# Substitutions in a minibinder against an SFV1 structural protein

The target was a viral structural protein from Alphalipothrixvirus SFV1.

Target sequence: MSLSNYTIYLLKKYLDVEVKGNAINIYNFKRLSVEDLNGYVVITAFFEWGLIRKHYEKLIFIISNQNVTLDIHGMTLRFKGSVNIYSYGDYVTFVIYVYE

Starting binder sequence: MKKIRSLMKQAGVKPSDIRRFFKAINMALMKAKEIKAEKSPKKRKELQKELRNMLEDAVIFLGIVASGNPKLAAEAMAEMKKFMKEVMKSVQ

A model of the two together, with the target as the first chain:
């Protein structure tokens, strides 16, 4: 299963990301932060965006077992699934599988 | 913001630049929402500075992408400056 149309809409509206099928691609990727908080993992992707001056933007995943919370500027979307991360220097891909 | 979109179209601004502009406006409005919810005075000041920079850059961006029609560019920039003042006041 793939991300819901609403989730894709929010990603495209509020972040400079590309969504292709199950993949969220961030081509202006700067840094990945991973925090293990005894029972859940917080993954934060930092990237740059701006019309003139660049600003740091972020996409956050909070994962406990198969429970995934995706945070876009404080808007949270929850699903059961998995997130696989592939980093390629200046970009990162998040491959998401949603369970039903 | 309908007026600014109309002015950009009249000035012949590329559709891709119009999309980039309004994505930046959406991001700025979400930043304003974040500021309104922030309780730390220090963090509020940092976020307000970032928001002002984002809005100032939107004004500059309008001037650049509409430069082929200076009259319409100036009009769009004035409307954006007015919007920026309203947004910055709302997060004080």
């Amino acid at each position: 299963m793939s991300l819901s149309n609403y989730t894709i809409y929010l990603l495209k509206k509020y972040l400079d990301v590309e969504v292709k099928g199950n993949a969220i691609n961030i081509y202006n990727f700067k840094r990945l932060s991973v925090e293990d908080l005894n029972g859940y993992v917080v993954i934060t992707a930092f990237f740059e965006w701006g019309l003139i001056r660049k600003h740091y933007e972020k996409l956050i995943f909070i994962i406990s077992n198969q429970n995934v919370t995706l945070d876009i500027h404080g808007m949270t979307l929850r699903f059961k699934g998995s997130v696989n991360i592939y980093s390629y220097g200046d970009y990162v891909t998040f491959v998401i599988y949603v369970y039903e | 913001m309908k007026k600014i979109r109309s002015l950009m179209k009249q000035a012949g601004v590329k559709p891709s630049d119009i999309r980039r502009f309004f994505k930046a406006i959406n991001m700025a409005l979400m930043k304003a929402k974040e500021i309104k919810a922030e309780k730390s005075p220090k963090k509020r000041k940092e976020l307000q500075k970032e928001l002002r920079n984002m809005l100032e850059d939107a004004v500059i961006f309008l001037g650049i992408v509409a430069s082929g029609n200076p009259k319409l560019a100036a009009e769009a920039m004035a409307e954006m400056k007015k919007f920026m003042k309203e947004v910055m006041k709302s997060v004080q």

All structures and binding changes described here came from computational predictions, not measurements.

## Step 1: E to M at position 50

With E to M at position 50, in the binder's third helix, the complex was predicted to hold about as well as before. Methionine removed a like-charge pairing with target E57 and rested against target H55, but binder K23 lost its hydrogen bond to the backbone of target K12. These changes may have cancelled, and the starting sequence remained the working design.

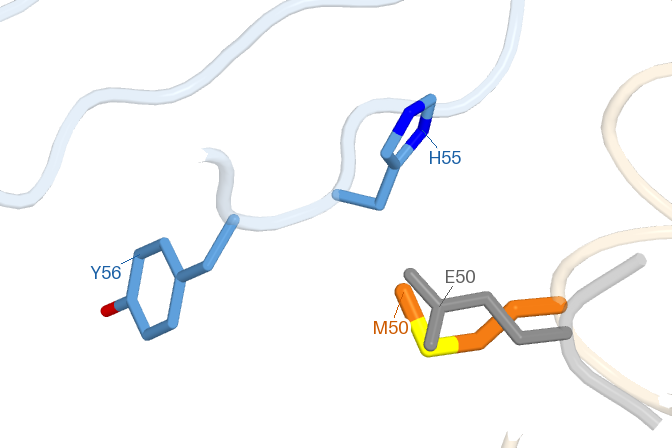
E to M at position 50, with the old side chain gray, the new one orange, and target H55 and Y56 blue. In every panel, a dashed line is a polar contact in that particular model; the description keeps to bonds found in a majority of the models.

## Step 2: M to F at position 27

Against the working design, M to F at position 27, in helix 2, left predicted binding essentially unchanged. Methionine had touched target Y14, L15 and W49; the ring kept Y14 and L15 only. The pose shifted, and binder K23 lost its hydrogen bonds to the target backbone while settling against target D16. Methionine stayed.

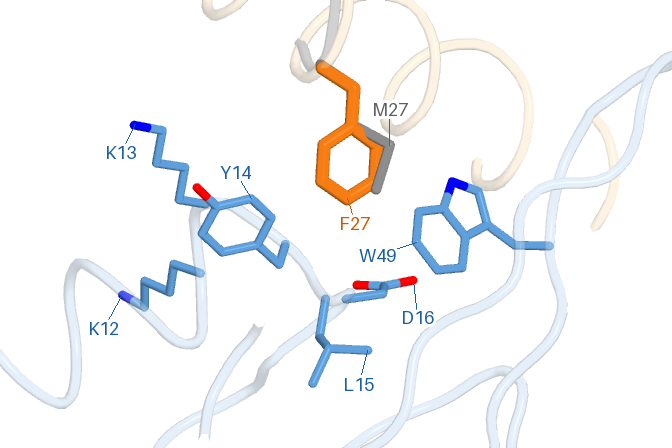
M to F at position 27 near target Y14, L15 and W49, with the old binder overlaid on the new pose.

## Step 3: D to Q at position 57

The variant with D to Q at position 57 was predicted to bind far more weakly than the working design and was dropped. This helix 3 aspartate had nestled against target I52 and R53, engaging R53 through both a salt bridge and a backbone hydrogen bond. The variant could not be placed reliably, but longer, neutral glutamine probably could not reproduce that arrangement.

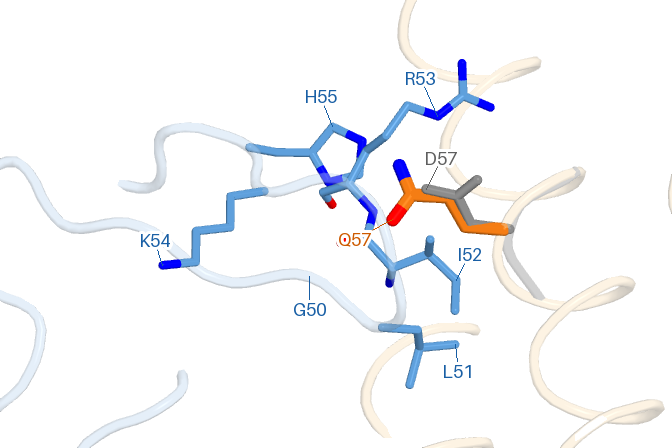
D to Q at position 57, overlaid on the earlier pose beside target I52 and R53.

## Step 4: E to R at position 50

Given E to R at position 50, the variant was expected to fall short of the working design in binding and was set aside. Although its charge complemented target E57, arginine found no lasting partner. The pose moved, separating binder R20, A24 and N26 from target L51, W49 and K13, respectively, which may explain the loss.

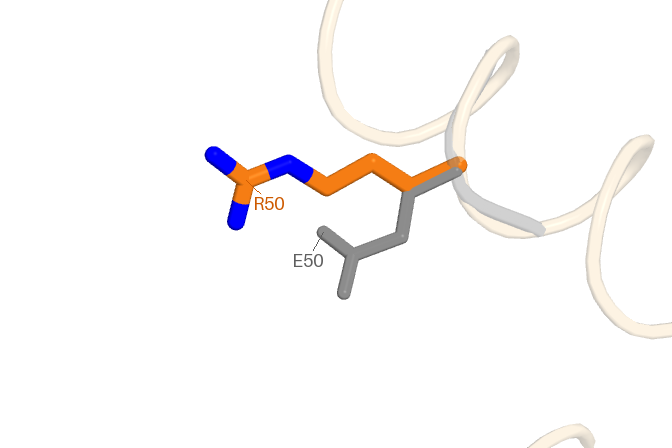
E to R at position 50, with the old binder overlaid on the new pose and no target residue close enough to draw.

## Step 5: F to L at position 21

After F to L at position 21, the modelled complex was about as stable as before. Either side chain only grazed target L51 from helix 2, suggesting a peripheral position. Binder R20 lost its contact with L51 at no evident cost, and phenylalanine was retained.

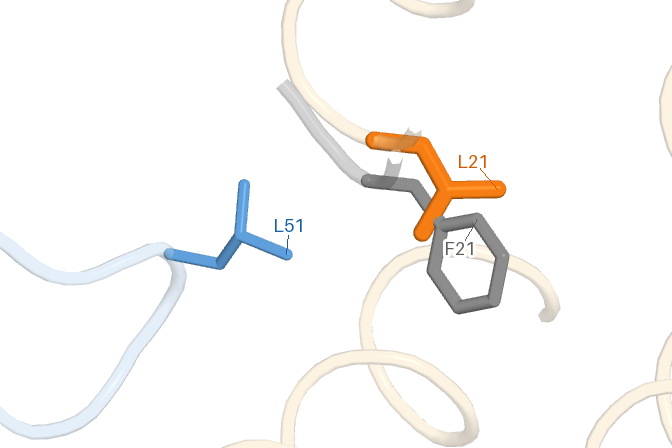
F to L at position 21 beside target L51.

## Step 6: D to W at position 57

Relative to the working design, D to W at position 57 was predicted to make a much poorer binder and was discarded. No dependable pose emerged. Tryptophan is bulky and cannot form a salt bridge with target R53; together with the glutamine result, this suggested a need for a small acidic residue.

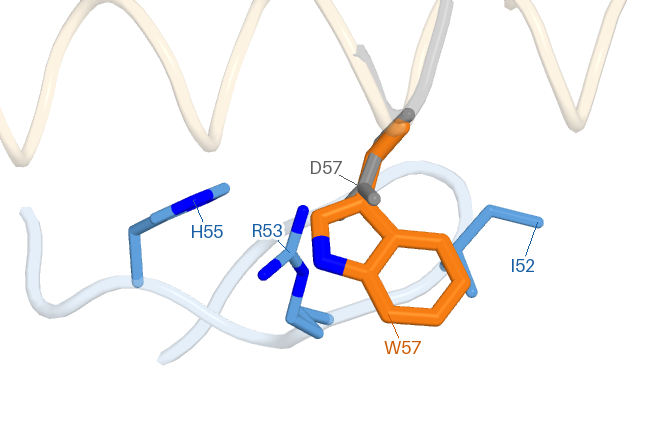
D to W at position 57, overlaid on the earlier pose beside target I52, R53 and H55.

## Step 7: M to Y at position 27

With M to Y at position 27, computed binding was weaker than the working design's, so methionine stayed. The variant's placement was uncertain, leaving the fate of its contacts with target Y14, L15 and W49 unknown. Since phenylalanine had been tolerated, the added hydroxyl may have suited this hydrophobic patch poorly.

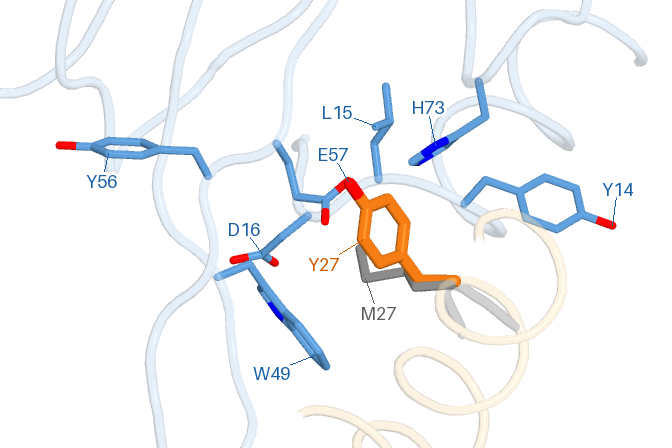
M to Y at position 27, overlaid on the earlier pose beside target Y14, L15 and W49.

## Step 8: K to R at position 23

Given K to R at position 23, in helix 2, the variant was expected to surpass the working design in binding, and replaced it. Lysine had hydrogen-bonded to the backbone of target K12 and L15. Arginine gave that up, kept the salt bridge to target D16, and lay against target Y27, an aromatic partner suited to its flat guanidinium group.

The pose also shifted, bringing binder E34 into a salt bridge with target K13. Binder R20, A24 and N26 lost the same contacts as in step 4, so the new interactions presumably outweighed those losses.

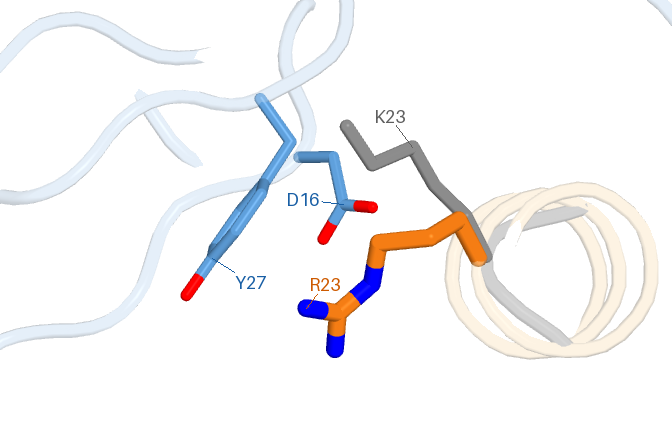
K to R at position 23 near target D16 and Y27, with the old binder overlaid on the new pose.

## Step 9: E to M at position 34

Owing to E to M at position 34, in helix 2, the complex was predicted to strengthen greatly, and the substitution was carried forward. Glutamate had engaged only target K13, whereas methionine spread across target Y9, K12 and K13. Binder K31 also gained a hydrogen bond to the K13 backbone. That bond and hydrophobic contact with the ring and lysine stems were apparently worth more than the salt bridge.

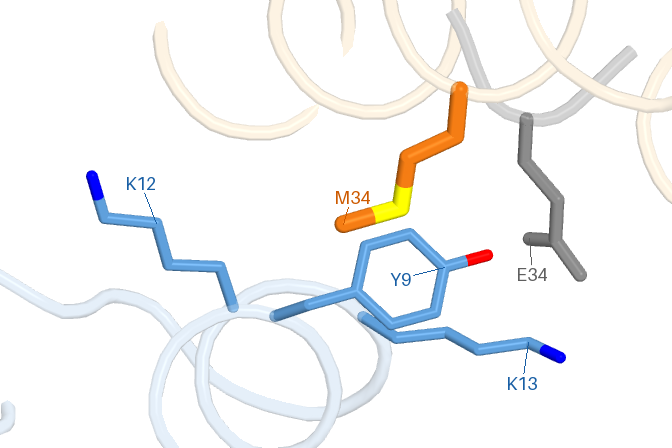
E to M at position 34 beside target Y9, K12 and K13.

## Step 10: A to P at position 24

Against the new working design, A to P at position 24 gave poorer predicted binding and was not kept. Both residues touched target L51, but binder K31 lost its bond to the target K13 backbone. Proline lacks an amide hydrogen and may have distorted helix 2.

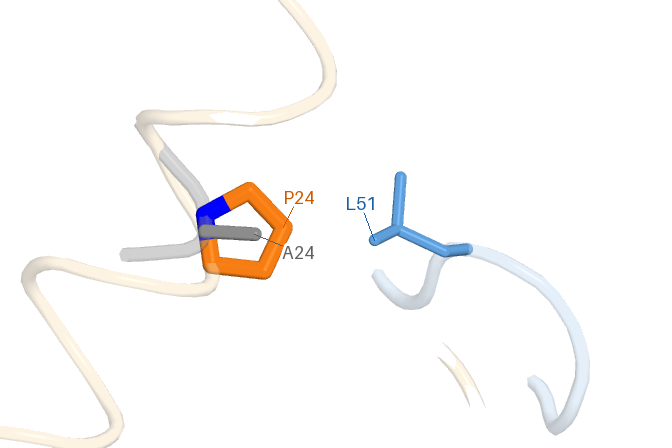
A to P at position 24 beside target L51.

## Step 11: I to E at position 60

The variant with I to E at position 60, in helix 3, was modelled to bind about as strongly as the working design. Glutamate leaned on target I52 as isoleucine had, probably through its methylene groups. Isoleucine was retained.

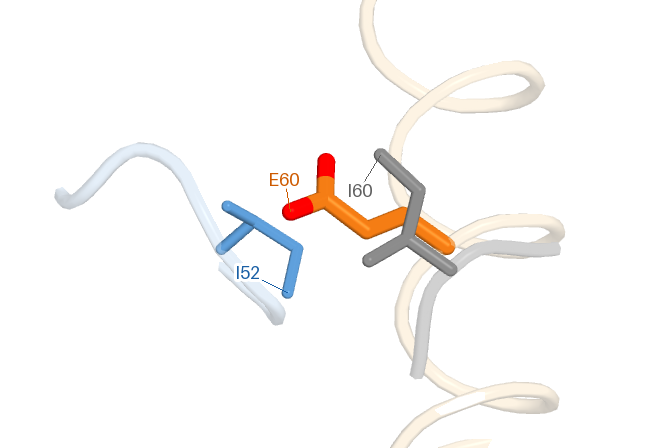
I to E at position 60 beside target I52.

## Step 12: M to S at position 34

Given M to S at position 34, binding was expected to fall far short of the working design's, so methionine stayed. Serine touched target K13 but seemed too short to reach Y9 and K12. Binder K31 also lost its hydrogen bond, and binder M54 parted from target W49.

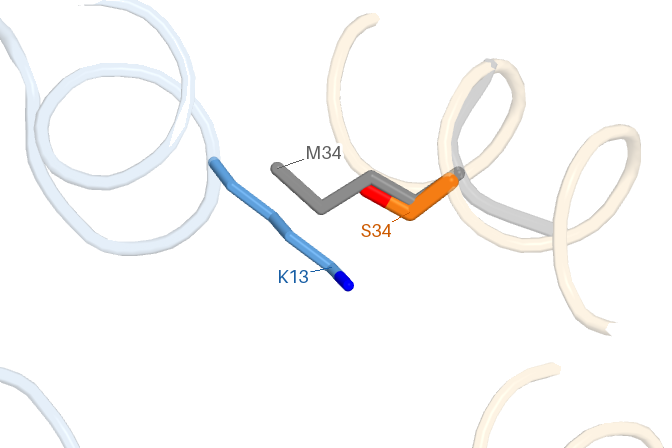
M to S at position 34 near target K13, with the old binder overlaid on the new pose.

## Step 13: K to I at position 31

Owing to K to I at position 31, in helix 2, the modelled complex weakened sharply, and lysine was kept. Isoleucine's side chain cannot hydrogen-bond to the target K13 backbone and made no persistent contact. Binder M30 came away from target K12, and M34 from target Y9 and K12, suggesting that K31 helped seat its neighbours.

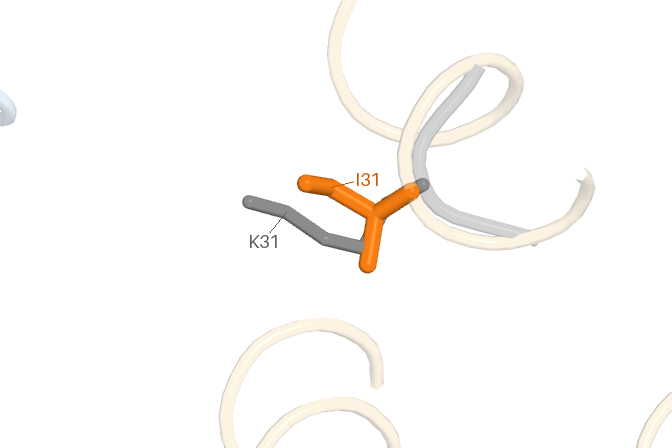
K to I at position 31, with the old binder overlaid on the new pose and no target residue close enough to draw.

## Step 14: M to E at position 30

Against the working design, M to E at position 30, in helix 2, was predicted to make a better binder and was adopted. Methionine had rested on target K12, which glutamate only brushed, while binder F61 regained contact with target I52. These contacts did not clearly explain the gain, though longer-range attraction to target K12 and K13 may have contributed.

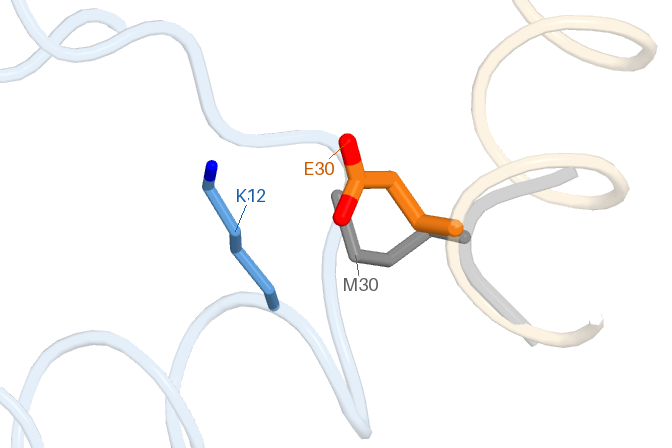
M to E at position 30 beside target K12.

## Step 15: N to E at position 53

With N to E at position 53, in helix 3, computed binding roughly matched the working design's. Glutamate exchanged a side-chain hydrogen bond to target R53 for a salt bridge and preserved the backbone hydrogen bond, but binder F61 slipped off target I52. The trade appeared even, and asparagine stayed.

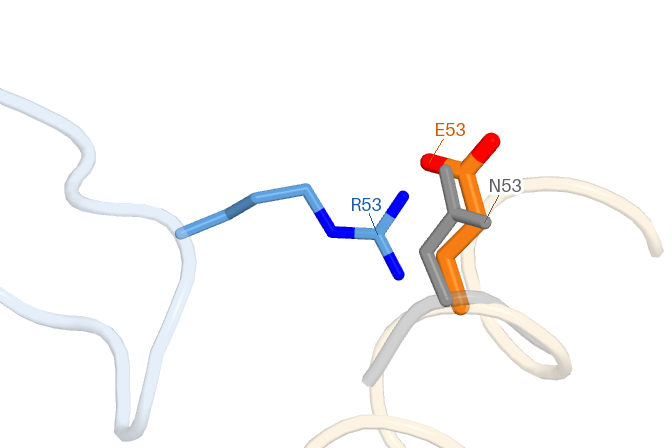
N to E at position 53 beside target R53.

## Step 16: M to R at position 77

Given M to R at position 77, the variant was expected to roughly equal the working design in binding. Neither residue consistently reached the target from helix 4, and the substitution was left out.

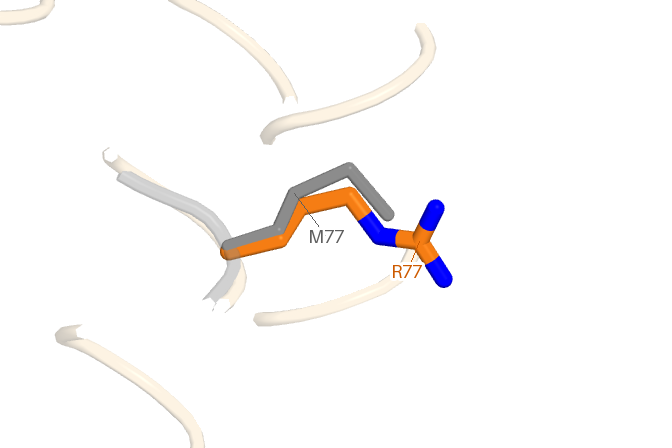
M to R at position 77, with no target residue close enough to draw.

## Step 17: E to D at position 56

After E to D at position 56, in helix 3, the complex was predicted to hold much as before. The shorter aspartate lost the salt bridge and scarcely reached target R53. That bridge seemed dispensable, perhaps because binder D57 already paired with the same arginine. Glutamate was retained.

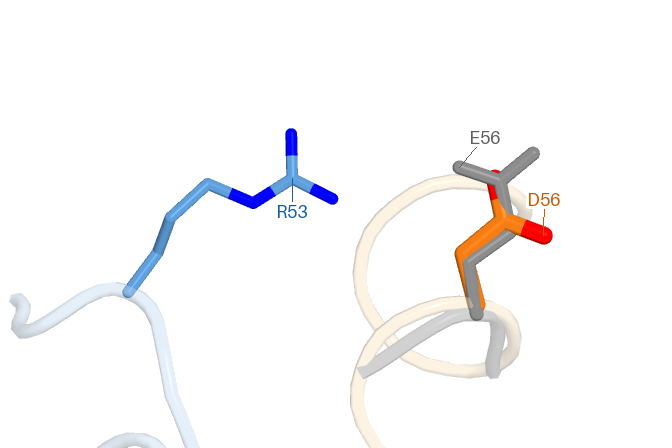
E to D at position 56 beside target R53.

## The final design and what the target wants

The best design combined K to R at position 23, M to E at position 30 and E to M at position 34. It had a confidently modelled interface and was predicted to bind far better than the start.

Final sequence: MKKIRSLMKQAGVKPSDIRRFFRAINMALEKAKMIKAEKSPKKRKELQKELRNMLEDAVIFLGIVASGNPKLAAEAMAEMKKFMKEVMKSVQ

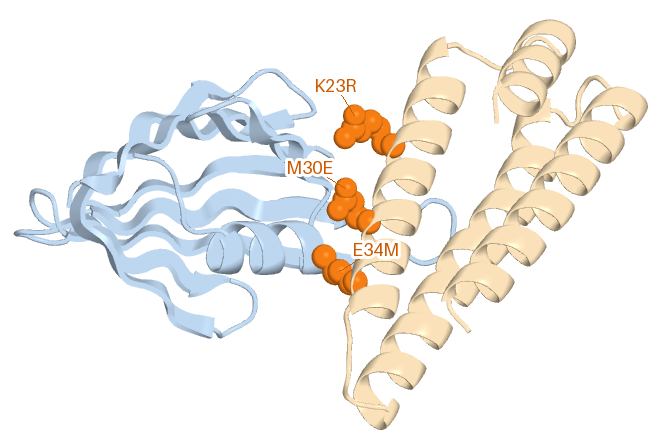
The final complex, with the target pale blue, the binder pale orange and the substituted side chains as orange spheres.

On binder helix 2, the predictions favored arginine at 23 against target D16 and Y27, a hydrogen-bonding lysine at 31 for the target K13 backbone, and a long hydrophobic side chain at 34 across target Y9, K12 and K13. They preferred glutamate to methionine at 30 and accepted methionine or phenylalanine at 27.

On helix 3, they favored aspartate at 57 to grip target R53, with binder M54 and F61 covering target W49, L51 and I52. Binder positions 53, 56 and 60 tolerated the acidic replacements tried. The choices to avoid, by these predictions, were larger neutral residues at 57, isoleucine at 31 and serine at 34, followed by proline at 24, tyrosine at 27 and arginine at 50.